# Designing a minibinder against dihydrofolate reductase

The target was dihydrofolate reductase.

Target sequence: MPSNTGITATGAIPIRAAIVAMSANRVIGQAGGLPWHYPEDLKRFKRLTLDTTIIMGRRTWESIGSKALPGRQNKVITRTILNHVPCFSSVQAALDSCSGDIWFIGGAQLYIEALKYCNFVDVTWVPDQVEGENLVYFPELDRSLWDAGPRLAFATDPRLACQRFTRR

Starting binder sequence: MTKEEQIEAIKKRAEEYKDNPKVQELFKELLSNEKFRKNPRGFFMYLMLNDDLTDEEMIDALEHELEKLKE

In silico complex, binder last:
Amino acid sequence: MPSNTGITATGAIPIRAAIVAMSANRVIGQAGGLPWHYPEDLKRFKRLTLDTTIIMGRRTWESIGSKALPGRQNKVITRTILNHVPCFSSVQAALDSCSGDIWFIGGAQLYIEALKYCNFVDVTWVPDQVEGENLVYFPELDRSLWDAGPRLAFATDPRLACQRFTRR
Amino acid sequence: MTKEEQIEAIKKRAEEYKDNPKVQELFKELLSNEKFRKNPRGFFMYLMLNDDLTDEEMIDALEHELEKLKE
Repeated sequence: MPSNTGITATGAIPIRAAIVAMSANRVIGQAGGLPWHYPEDLKRFKRLTLDTTIIMGRRTWESIGSKALPGRQNKVITRTILNHVPCFSSVQAALDSCSGDIWFIGGAQLYIEALKYCNFVDVTWVPDQVEGENLVYFPELDRSLWDAGPRLAFATDPRLACQRFTRR
Repeated sequence: MTKEEQIEAIKKRAEEYKDNPKVQELFKELLSNEKFRKNPRGFFMYLMLNDDLTDEEMIDALEHELEKLKE
């Protein structure tokens, strides 16, 4: 193998991407968790992230049960020490520890800090209209920096659509 | 989802392992724990994110969750 810096033997650059499900008004959470549950989106998430590294903030780690998701490397951005998971005080420190494909999986503060490192953002659009207090949002994607790809309905659940936004 | 709906989903998931007495014992212990029942969200989400856990992986997840409750 000619490189250990995350470049494959063929010279391909690994994925560095955010993956997120959100409403049309960019809600990704509400106090105490997600306001929706779409099993087909969770299956897609698993399919895309298996055999990769997932990077998350502490609240997201807690929201998935404080246990590593199998079949992928789990890394947490936090200034605290957590048992049984590698922790990093910054996105750059976490990235320096990685080889291969990388997915940032949330939450909102992580997305804000990580987008500058991302080649693309993989969005699942959910049909829910979420209103109320304590909403958490995905940062607005600056269209001078991001090109919208095609919006594609899920074959298995047409309420959902995926769309990739690629850095210009 | 309400916590009651999350508990029912967890009970439904336990049925997938009804042929494994150790898994059943651990689910029973977890679902009878009042601290867990007040906040099942993390374990519920773990199960939803992992729809094909083997018996051994499920035992590990249940033991991990029960250990957290001792803290």

Nothing here was measured at the bench: all structures and effects on binding are computational predictions.

## Mutant 1: M1Y, R41A, D60N, H64W

In the starting binder, the first template, Met1 rested on target His37 and Arg41 hydrogen-bonded to the backbone of target Gly32. Binder Asp60 formed a salt bridge with target Lys67, while binder His64 lay against that lysine and hydrogen-bonded to the Ser66 backbone.

Replacing all four was predicted to weaken binding greatly, and no reliable complex emerged. Losing charged and hydrogen-bonding groups together may have been responsible.

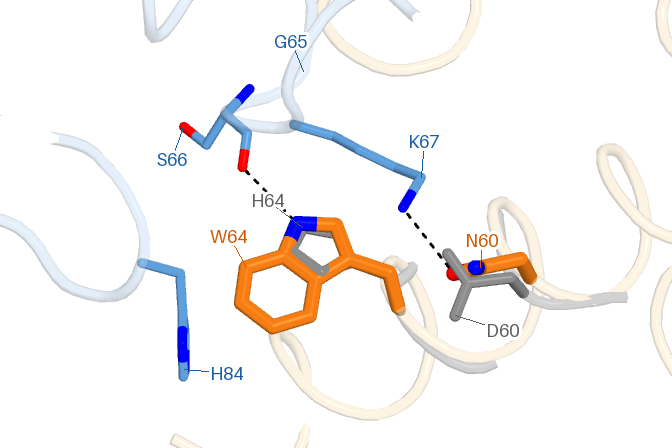
H64W and D60N near target Ser66 and Lys67, with old side chains in gray, new ones in orange and target residues in blue. Only one of the repeated predictions is pictured each time, with dashes for its possible hydrogen bonds; the discussion ignores those that don't recur across predictions.

## Mutant 2: N33D, M48Q, E67K

Binder Met48, in helix 4, packed against target His37; the binder's Asn33 and Glu67 had no lasting contacts.

Predicted binding was essentially unchanged, so the template stayed. Gln48 kept the packing and added a hydrogen bond to His37, which binder Phe44 now also met, while binder Met45 left target Ile64. Position 48 apparently tolerated a polar side chain.

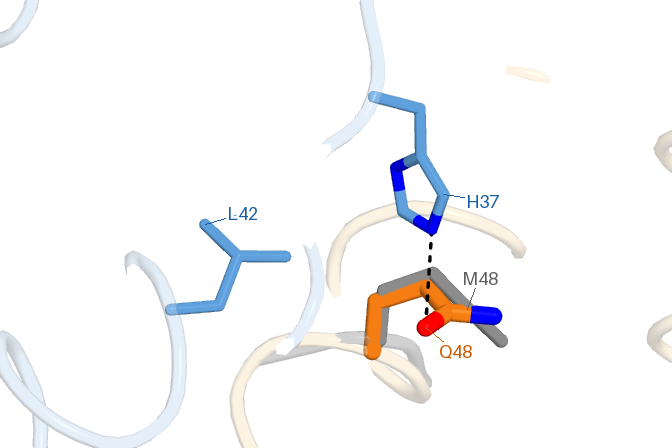
M48Q beside target His37 and Leu42.

## Mutant 3: M48F, L53I, H64Q

Binder Met48 and His64 lay against target His37 and Lys67, respectively, and the binder's loop residue Leu53 only brushed target Pro70.

A large loss of binding was predicted, with no dependable pose. A rigid phenyl ring may have crowded His37, or glutamine may have been a poor stand-in for the histidine ring.

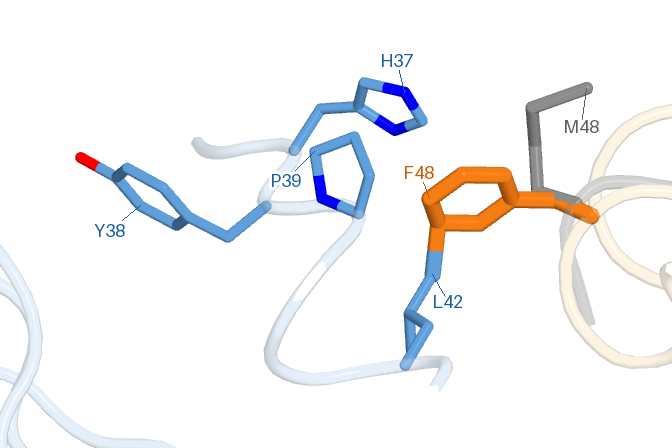
M48F with target His37, Tyr38, Pro39 and Leu42.

## Mutant 4: Y46N, M48L, N50D, A61G

Binder Tyr46, in helix 4, packed on target Lys67 and Leu69 and hydrogen-bonded to the Ala68 backbone. Binder Met48, Asn50 and Ala61 touched target His37, Pro70 and Lys67, respectively.

The substitutions were predicted to weaken binding severely, leaving the binder's placement uncertain. Asparagine lacks tyrosine's reach and flat surface, and glycine tends to loosen helices; either could have contributed.

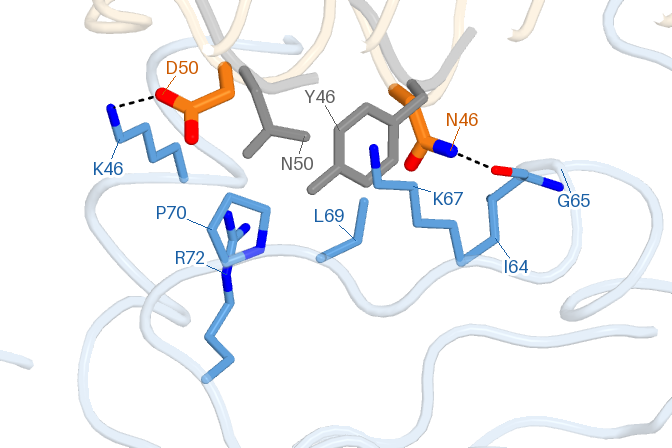
Y46N and N50D near target Lys67, Leu69 and Pro70.

## Mutant 5: F44A, D51F, K68I

Binder Phe44 grazed target His37, the binder's loop residue Asp51 paired with target Lys46, and binder Lys68 hydrogen-bonded to the backbone of target Gly65.

Predicted binding weakened sharply. Phe51 packed on target Lys43 and Lys46, Ala44 lost touch, and Ile68 only skimmed Gly65. The binder's Arg41 hydrogen bond, Asp60 salt bridge and Met1 packing also disappeared. The new packing seemed a poor exchange for these interactions.

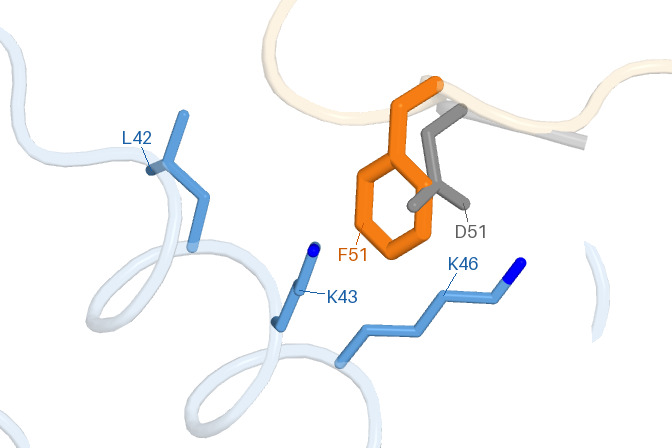
D51F beside target Leu42, Lys43 and Lys46.

## Mutant 6: K38E, G42P

Binder Lys38, in helix 3, had no stable target contact. Binder Gly42, near the start of helix 4, lightly touched the target from Glu62 to Gly65.

This pair was predicted to strengthen binding and became the template. Neither position gained contacts, but binder Arg41, Phe44 and His64 now packed on target Gly33, His37 and Ser66, respectively. Arg41 lost its hydrogen bond, and binder Met45 left target Ile64. Proline suits a helix's first turn and may have stiffened it, though its effect could not be separated from that of K38E.

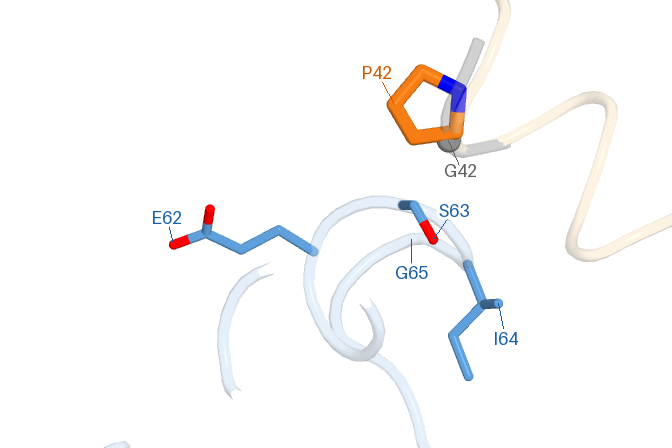
G42P facing target Glu62, Ser63, Ile64 and Gly65.

## Mutant 7: Y46D, M48V, E57L

Binder Tyr46 lay along target Lys67 to Leu69, and binder Met48 against target His37. The binder's Glu57 had no regular partner.

Binding was predicted to become far weaker, and the complex could not be modelled with confidence. Aspartate plausibly put a short, charged group where the target offered nonpolar surface.

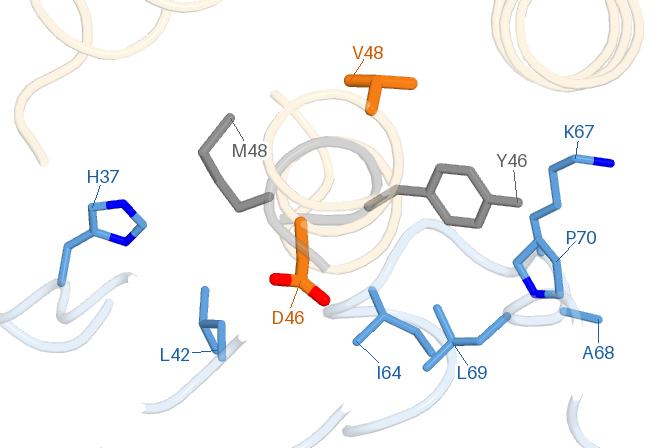
Y46D and M48V, laid onto the template's pose, near target His37, Lys67 and Leu69.

## Mutant 8: Q6M, E57Q, L69N, K70A

None of these binder residues held a steady target contact: Gln6 sat in helix 1, and Glu57, Leu69 and Lys70 in helix 5.

With stronger predicted binding, the mutant replaced the template. Gln57 just reached target Pro70, and binder Tyr46 added packing on target Ile64. Such small changes did not clearly explain the gain, which may have been indirect.

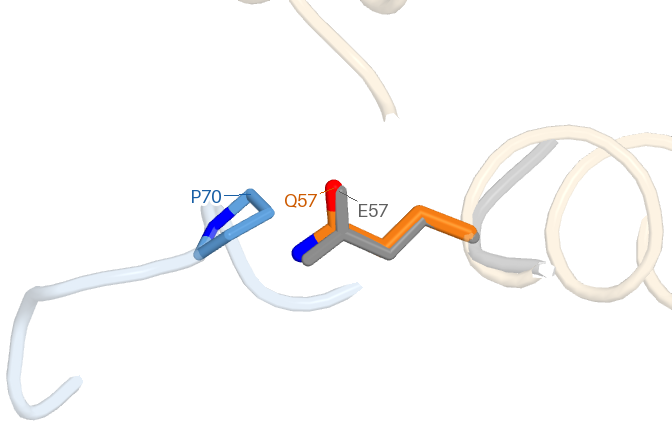
E57Q beside target Pro70.

## Mutant 9: I10V, E25K, M48R

Binder Ile10 and Glu25, in helices 1 and 2, were off the interface, whereas Met48 touched target His37.

The substitutions were predicted to weaken binding substantially, and were dropped. Arg48 still packed on His37, so the contacts offered no explanation. Added positive charge or altered packing within the binder may have mattered.

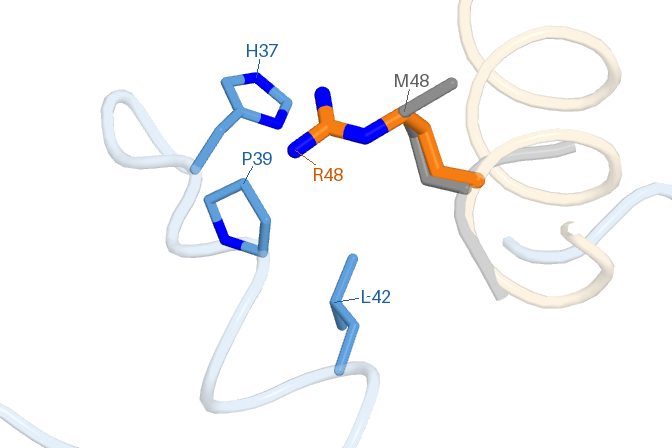
M48R with target His37, Pro39 and Leu42.

## Mutant 10: L49F, D51E, D60E

Binder Leu49, in helix 4, nestled against target Phe45, Ile64 and Leu69. Binder Asp51 and Asp60 formed salt bridges with target Lys46 and Lys67, respectively.

Although chemically conservative, the set was predicted to weaken binding drastically and gave no trustworthy pose. Each side chain grew, perhaps overfilling the hydrophobic patch or misplacing the carboxylates.

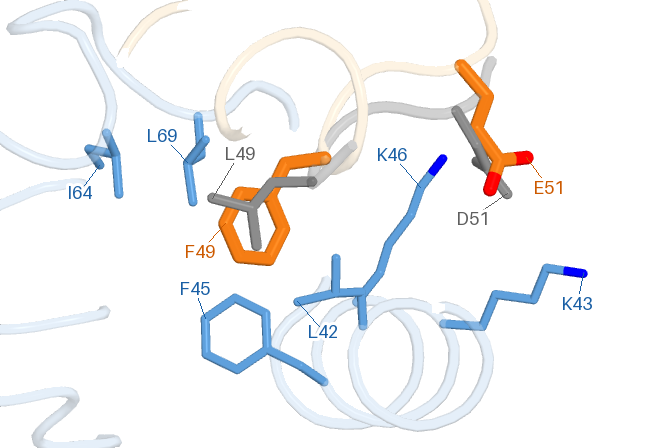
L49F and D51E near target Phe45, Lys46, Ile64 and Leu69.

## Mutant 11: K28E, M48S, E65K

Binder Lys28, in helix 2, had no steady partner. Binder Met48 rested on target His37, and binder Glu65 grazed target Gly65.

Binding was predicted to strengthen, and all three substitutions entered the template. Ser48 only brushed target His37 and Leu42, while Glu28 and Lys65 made no lasting contact. Binder Lys68 traded its hydrogen bond to Gly65 for packing on target Ser66. A small residue at 48 may have eased the fit, but the charge reversals could also have helped.

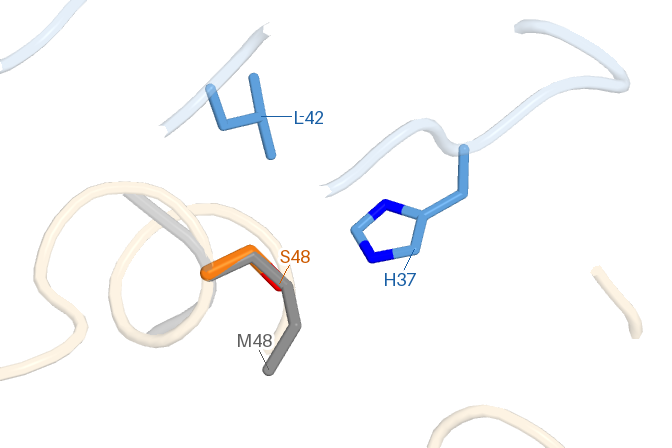
M48S beside target His37 and Leu42.

## Mutant 12: P42N, Y46F, D51G, H64F

Binder Pro42 skimmed target Glu62 to Gly65, and binder Asp51 paired with target Lys46. Binder Tyr46 and His64 hydrogen-bonded to the target backbone at Ala68 and Ser66.

Predicted binding fell steeply, and no convincing pose remained. Phenylalanine kept rings at 46 and 64 but removed their polar groups, a possible cause alongside the lost charge and proline.

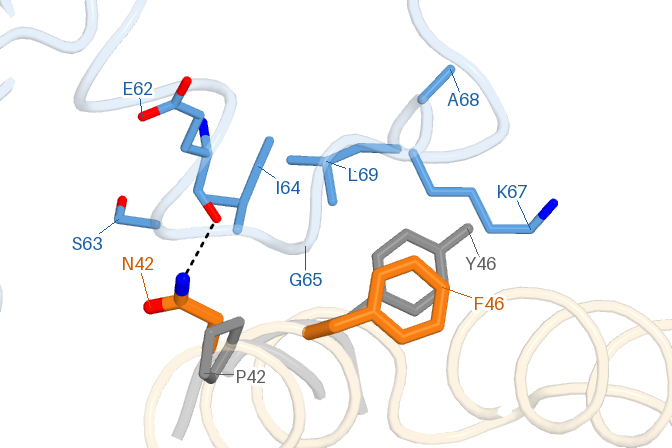
Y46F and P42N along target Glu62 to Gly65 and Lys67 to Leu69.

## Mutant 13: F44R, D52E, A61L, H64N

Binder Phe44 packed on target His37, and binder Asp52 formed a salt bridge with target Lys46. In helix 5, binder Ala61 and His64 both lay against target Lys67.

These changes were predicted to weaken binding considerably. Leu61 still packed on Lys67, but Arg44, Glu52 and Asn64 barely reached their former partners, and the salt bridge and the hydrogen bond from position 64 to target Ser66 were gone. Keeping a charge or a polar group was apparently insufficient without the original geometry.

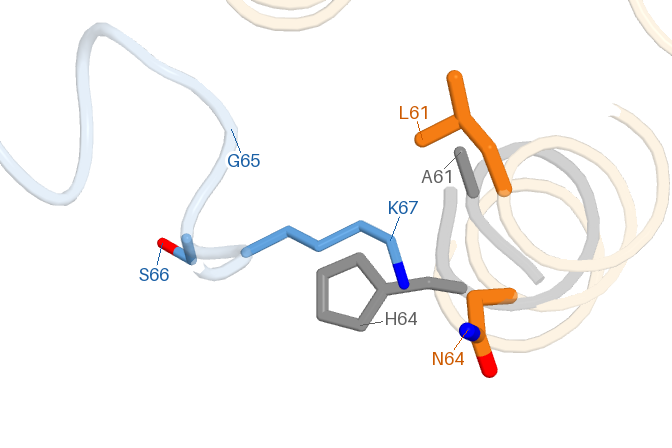
H64N and A61L near target Gly65, Ser66 and Lys67.

## Mutant 14: L53W, H64D

Binder Leu53 grazed target Pro70, while binder His64 engaged target Ser66 and Lys67.

The pair was predicted to weaken binding, though less than the preceding mutant. Trp53 still only grazed Pro70. Asp64 formed a salt bridge with Lys67, but binder Asp60 and Ala61 lost their interactions with that lysine. The new bridge thus seemed to displace an existing one, and gains elsewhere, including a backbone hydrogen bond from binder Met1 to target Pro35, did not compensate.

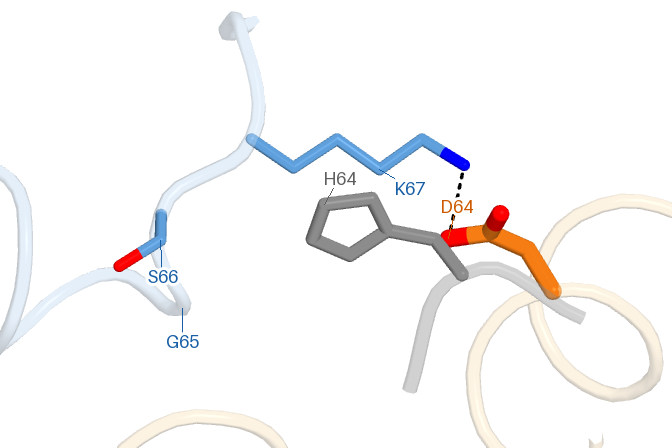
H64D beside target Gly65, Ser66 and Lys67.

## Mutant 15: Y46T, A61V

Binder Tyr46 spanned target Ile64 and Lys67 to Leu69, and binder Ala61 also touched Lys67.

Much weaker binding was predicted, without a well-defined complex. Threonine's hydroxyl sits too near its backbone to mimic tyrosine's, and both new residues are beta-branched, which may have strained their helices.

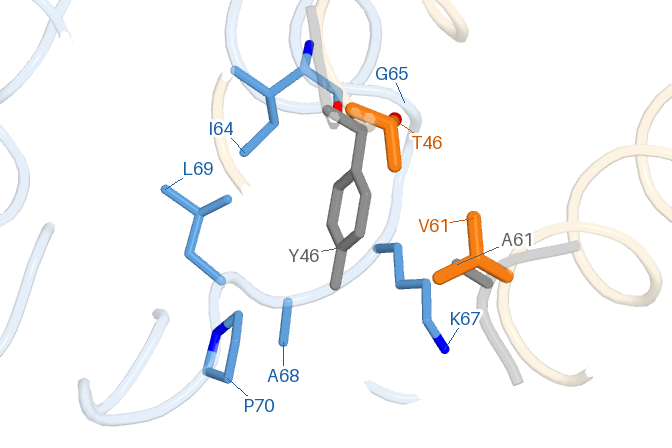
Y46T and A61V near target Ile64, Lys67 and Leu69.

## Mutant 16: R41L, Y46F, N50L, D52E

In this template, binder Arg41 again hydrogen-bonded to target Gly32, as binder Tyr46 did to target Ala68. Binder Asn50 packed on target Pro70, and binder Asp52 paired with target Lys46.

The mutant was predicted to bind far more weakly and could not be placed reliably. The hydrophobic replacements probably left target backbone groups without hydrogen-bonding partners.

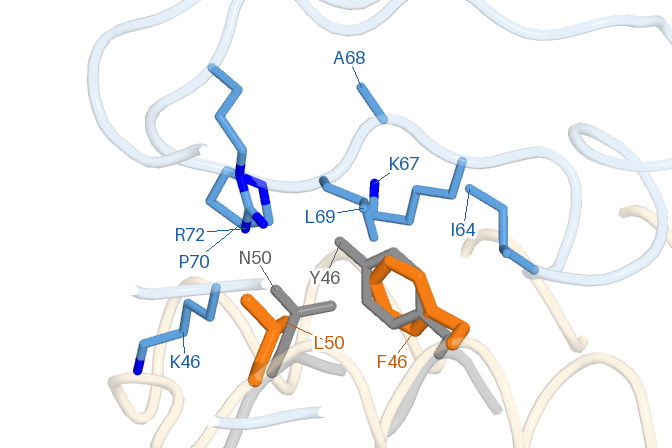
Y46F and N50L, laid onto the template's pose, near target Ala68, Leu69 and Pro70.

## Mutant 17: M1T, Y46E, S48F, D60W

Binder Met1 packed on target His37, which binder Ser48 lightly touched. Binder Tyr46 and Asp60 held target Lys67 by packing and a salt bridge, respectively.

The prediction was a major weakening of binding, with no credible pose. Both interactions with Lys67 were altered while bulk was added beside His37, so several causes were plausible.

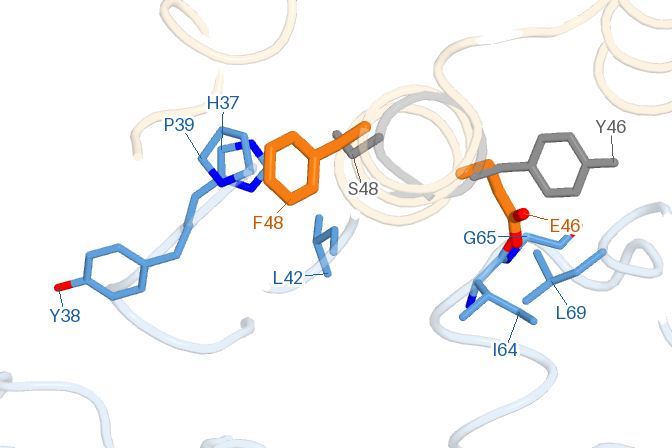
Y46E and S48F, laid onto the template's pose, near target His37, Leu42, Ile64 and Leu69.

## Mutant 18: M1T, Y46E, L49Y

Binder Met1 rested on target His37. Binder Tyr46 and Leu49 shared target Ile64 and Leu69, with Leu49 also reaching target Leu42 and Phe45.

These substitutions were predicted to weaken binding profoundly, and the pose was again unresolved. A carboxylate and a bulky phenol probably suited this hydrophobic patch poorly.

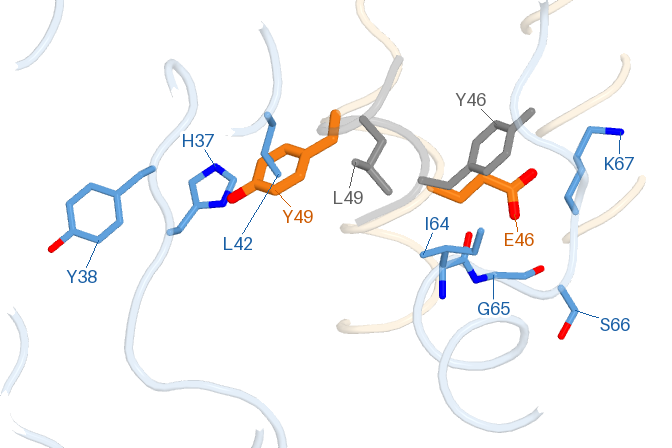
L49Y and Y46E, laid onto the template's pose, near target Leu42, Ile64 and Lys67.

## Mutant 19: R41E, S48N, D51A

Binder Arg41 engaged target Gly32 and Gly33, binder Ser48 skimmed target His37 and Leu42, and binder Asp51 paired with target Lys46.

Predicted binding was far weaker, so the template stood. Asn48 packed on His37 and Leu42, but Glu41 lost the hydrogen bond and Ala51 the salt bridge. Those losses likely outweighed the added packing.

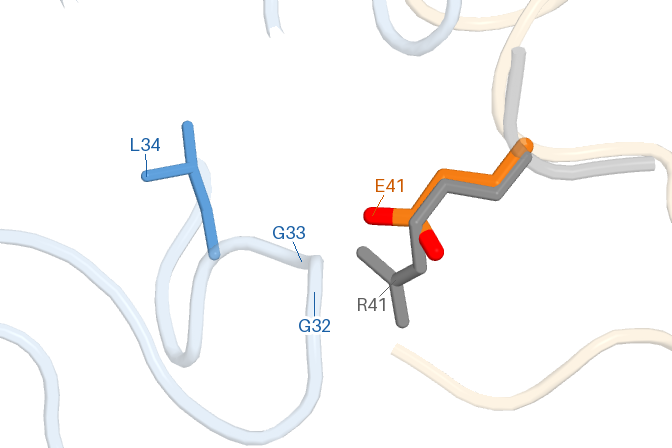
R41E beside target Gly32, Gly33 and Leu34.

## The final design

Mutant 11 was the best overall and was predicted to bind far more strongly than the starting design, with a confidently modelled interface. It carried Q6M, K28E, K38E, G42P, M48S, E57Q, E65K, L69N and K70A.

Final sequence: MTKEEMIEAIKKRAEEYKDNPKVQELFEELLSNEKFRENPRPFFMYLSLNDDLTDEQMIDALEHKLEKNAE

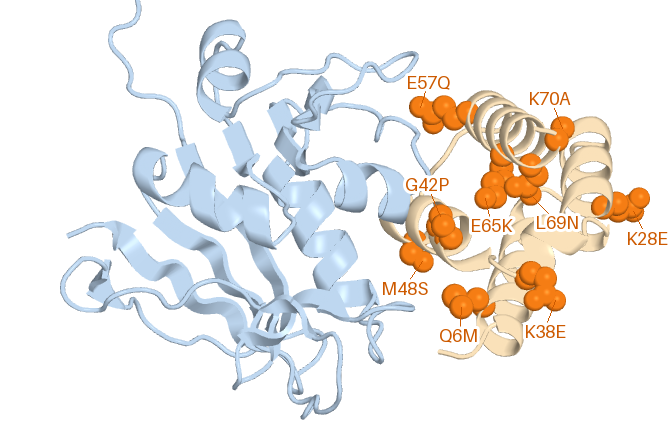
The final complex, with the target in pale blue, the binder in pale orange and side chains differing from the start as orange spheres.

## What the target wants from a binder

The predictions favored a hydrophobic center: binder Leu49 against target Leu42, Phe45, Ile64 and Leu69, with binder Tyr46 beside it supplying a ring and a hydrogen bond to target Ala68. Every mutant altering either residue lost its reliable pose, although each also carried other substitutions.

Around this center, they favored short acidic side chains at binder positions 51 and 52 for target Lys46, and at 60 for target Lys67. Binder Arg41 and His64 provided hydrogen bonds to the target's loop backbone. Binder Met1 and Phe44 covered target His37, while binder Asn50, Ala61 and Lys68 packed on target Pro70, Lys67 and Ser66, respectively.

Predicted gains came from sets that left these residues intact and changed peripheral positions, including proline at 42 and serine at 48. The predictions argued against enlarging Leu49, replacing Tyr46 or His64, lengthening or neutralizing the aspartates, and trading polar interactions for extra packing.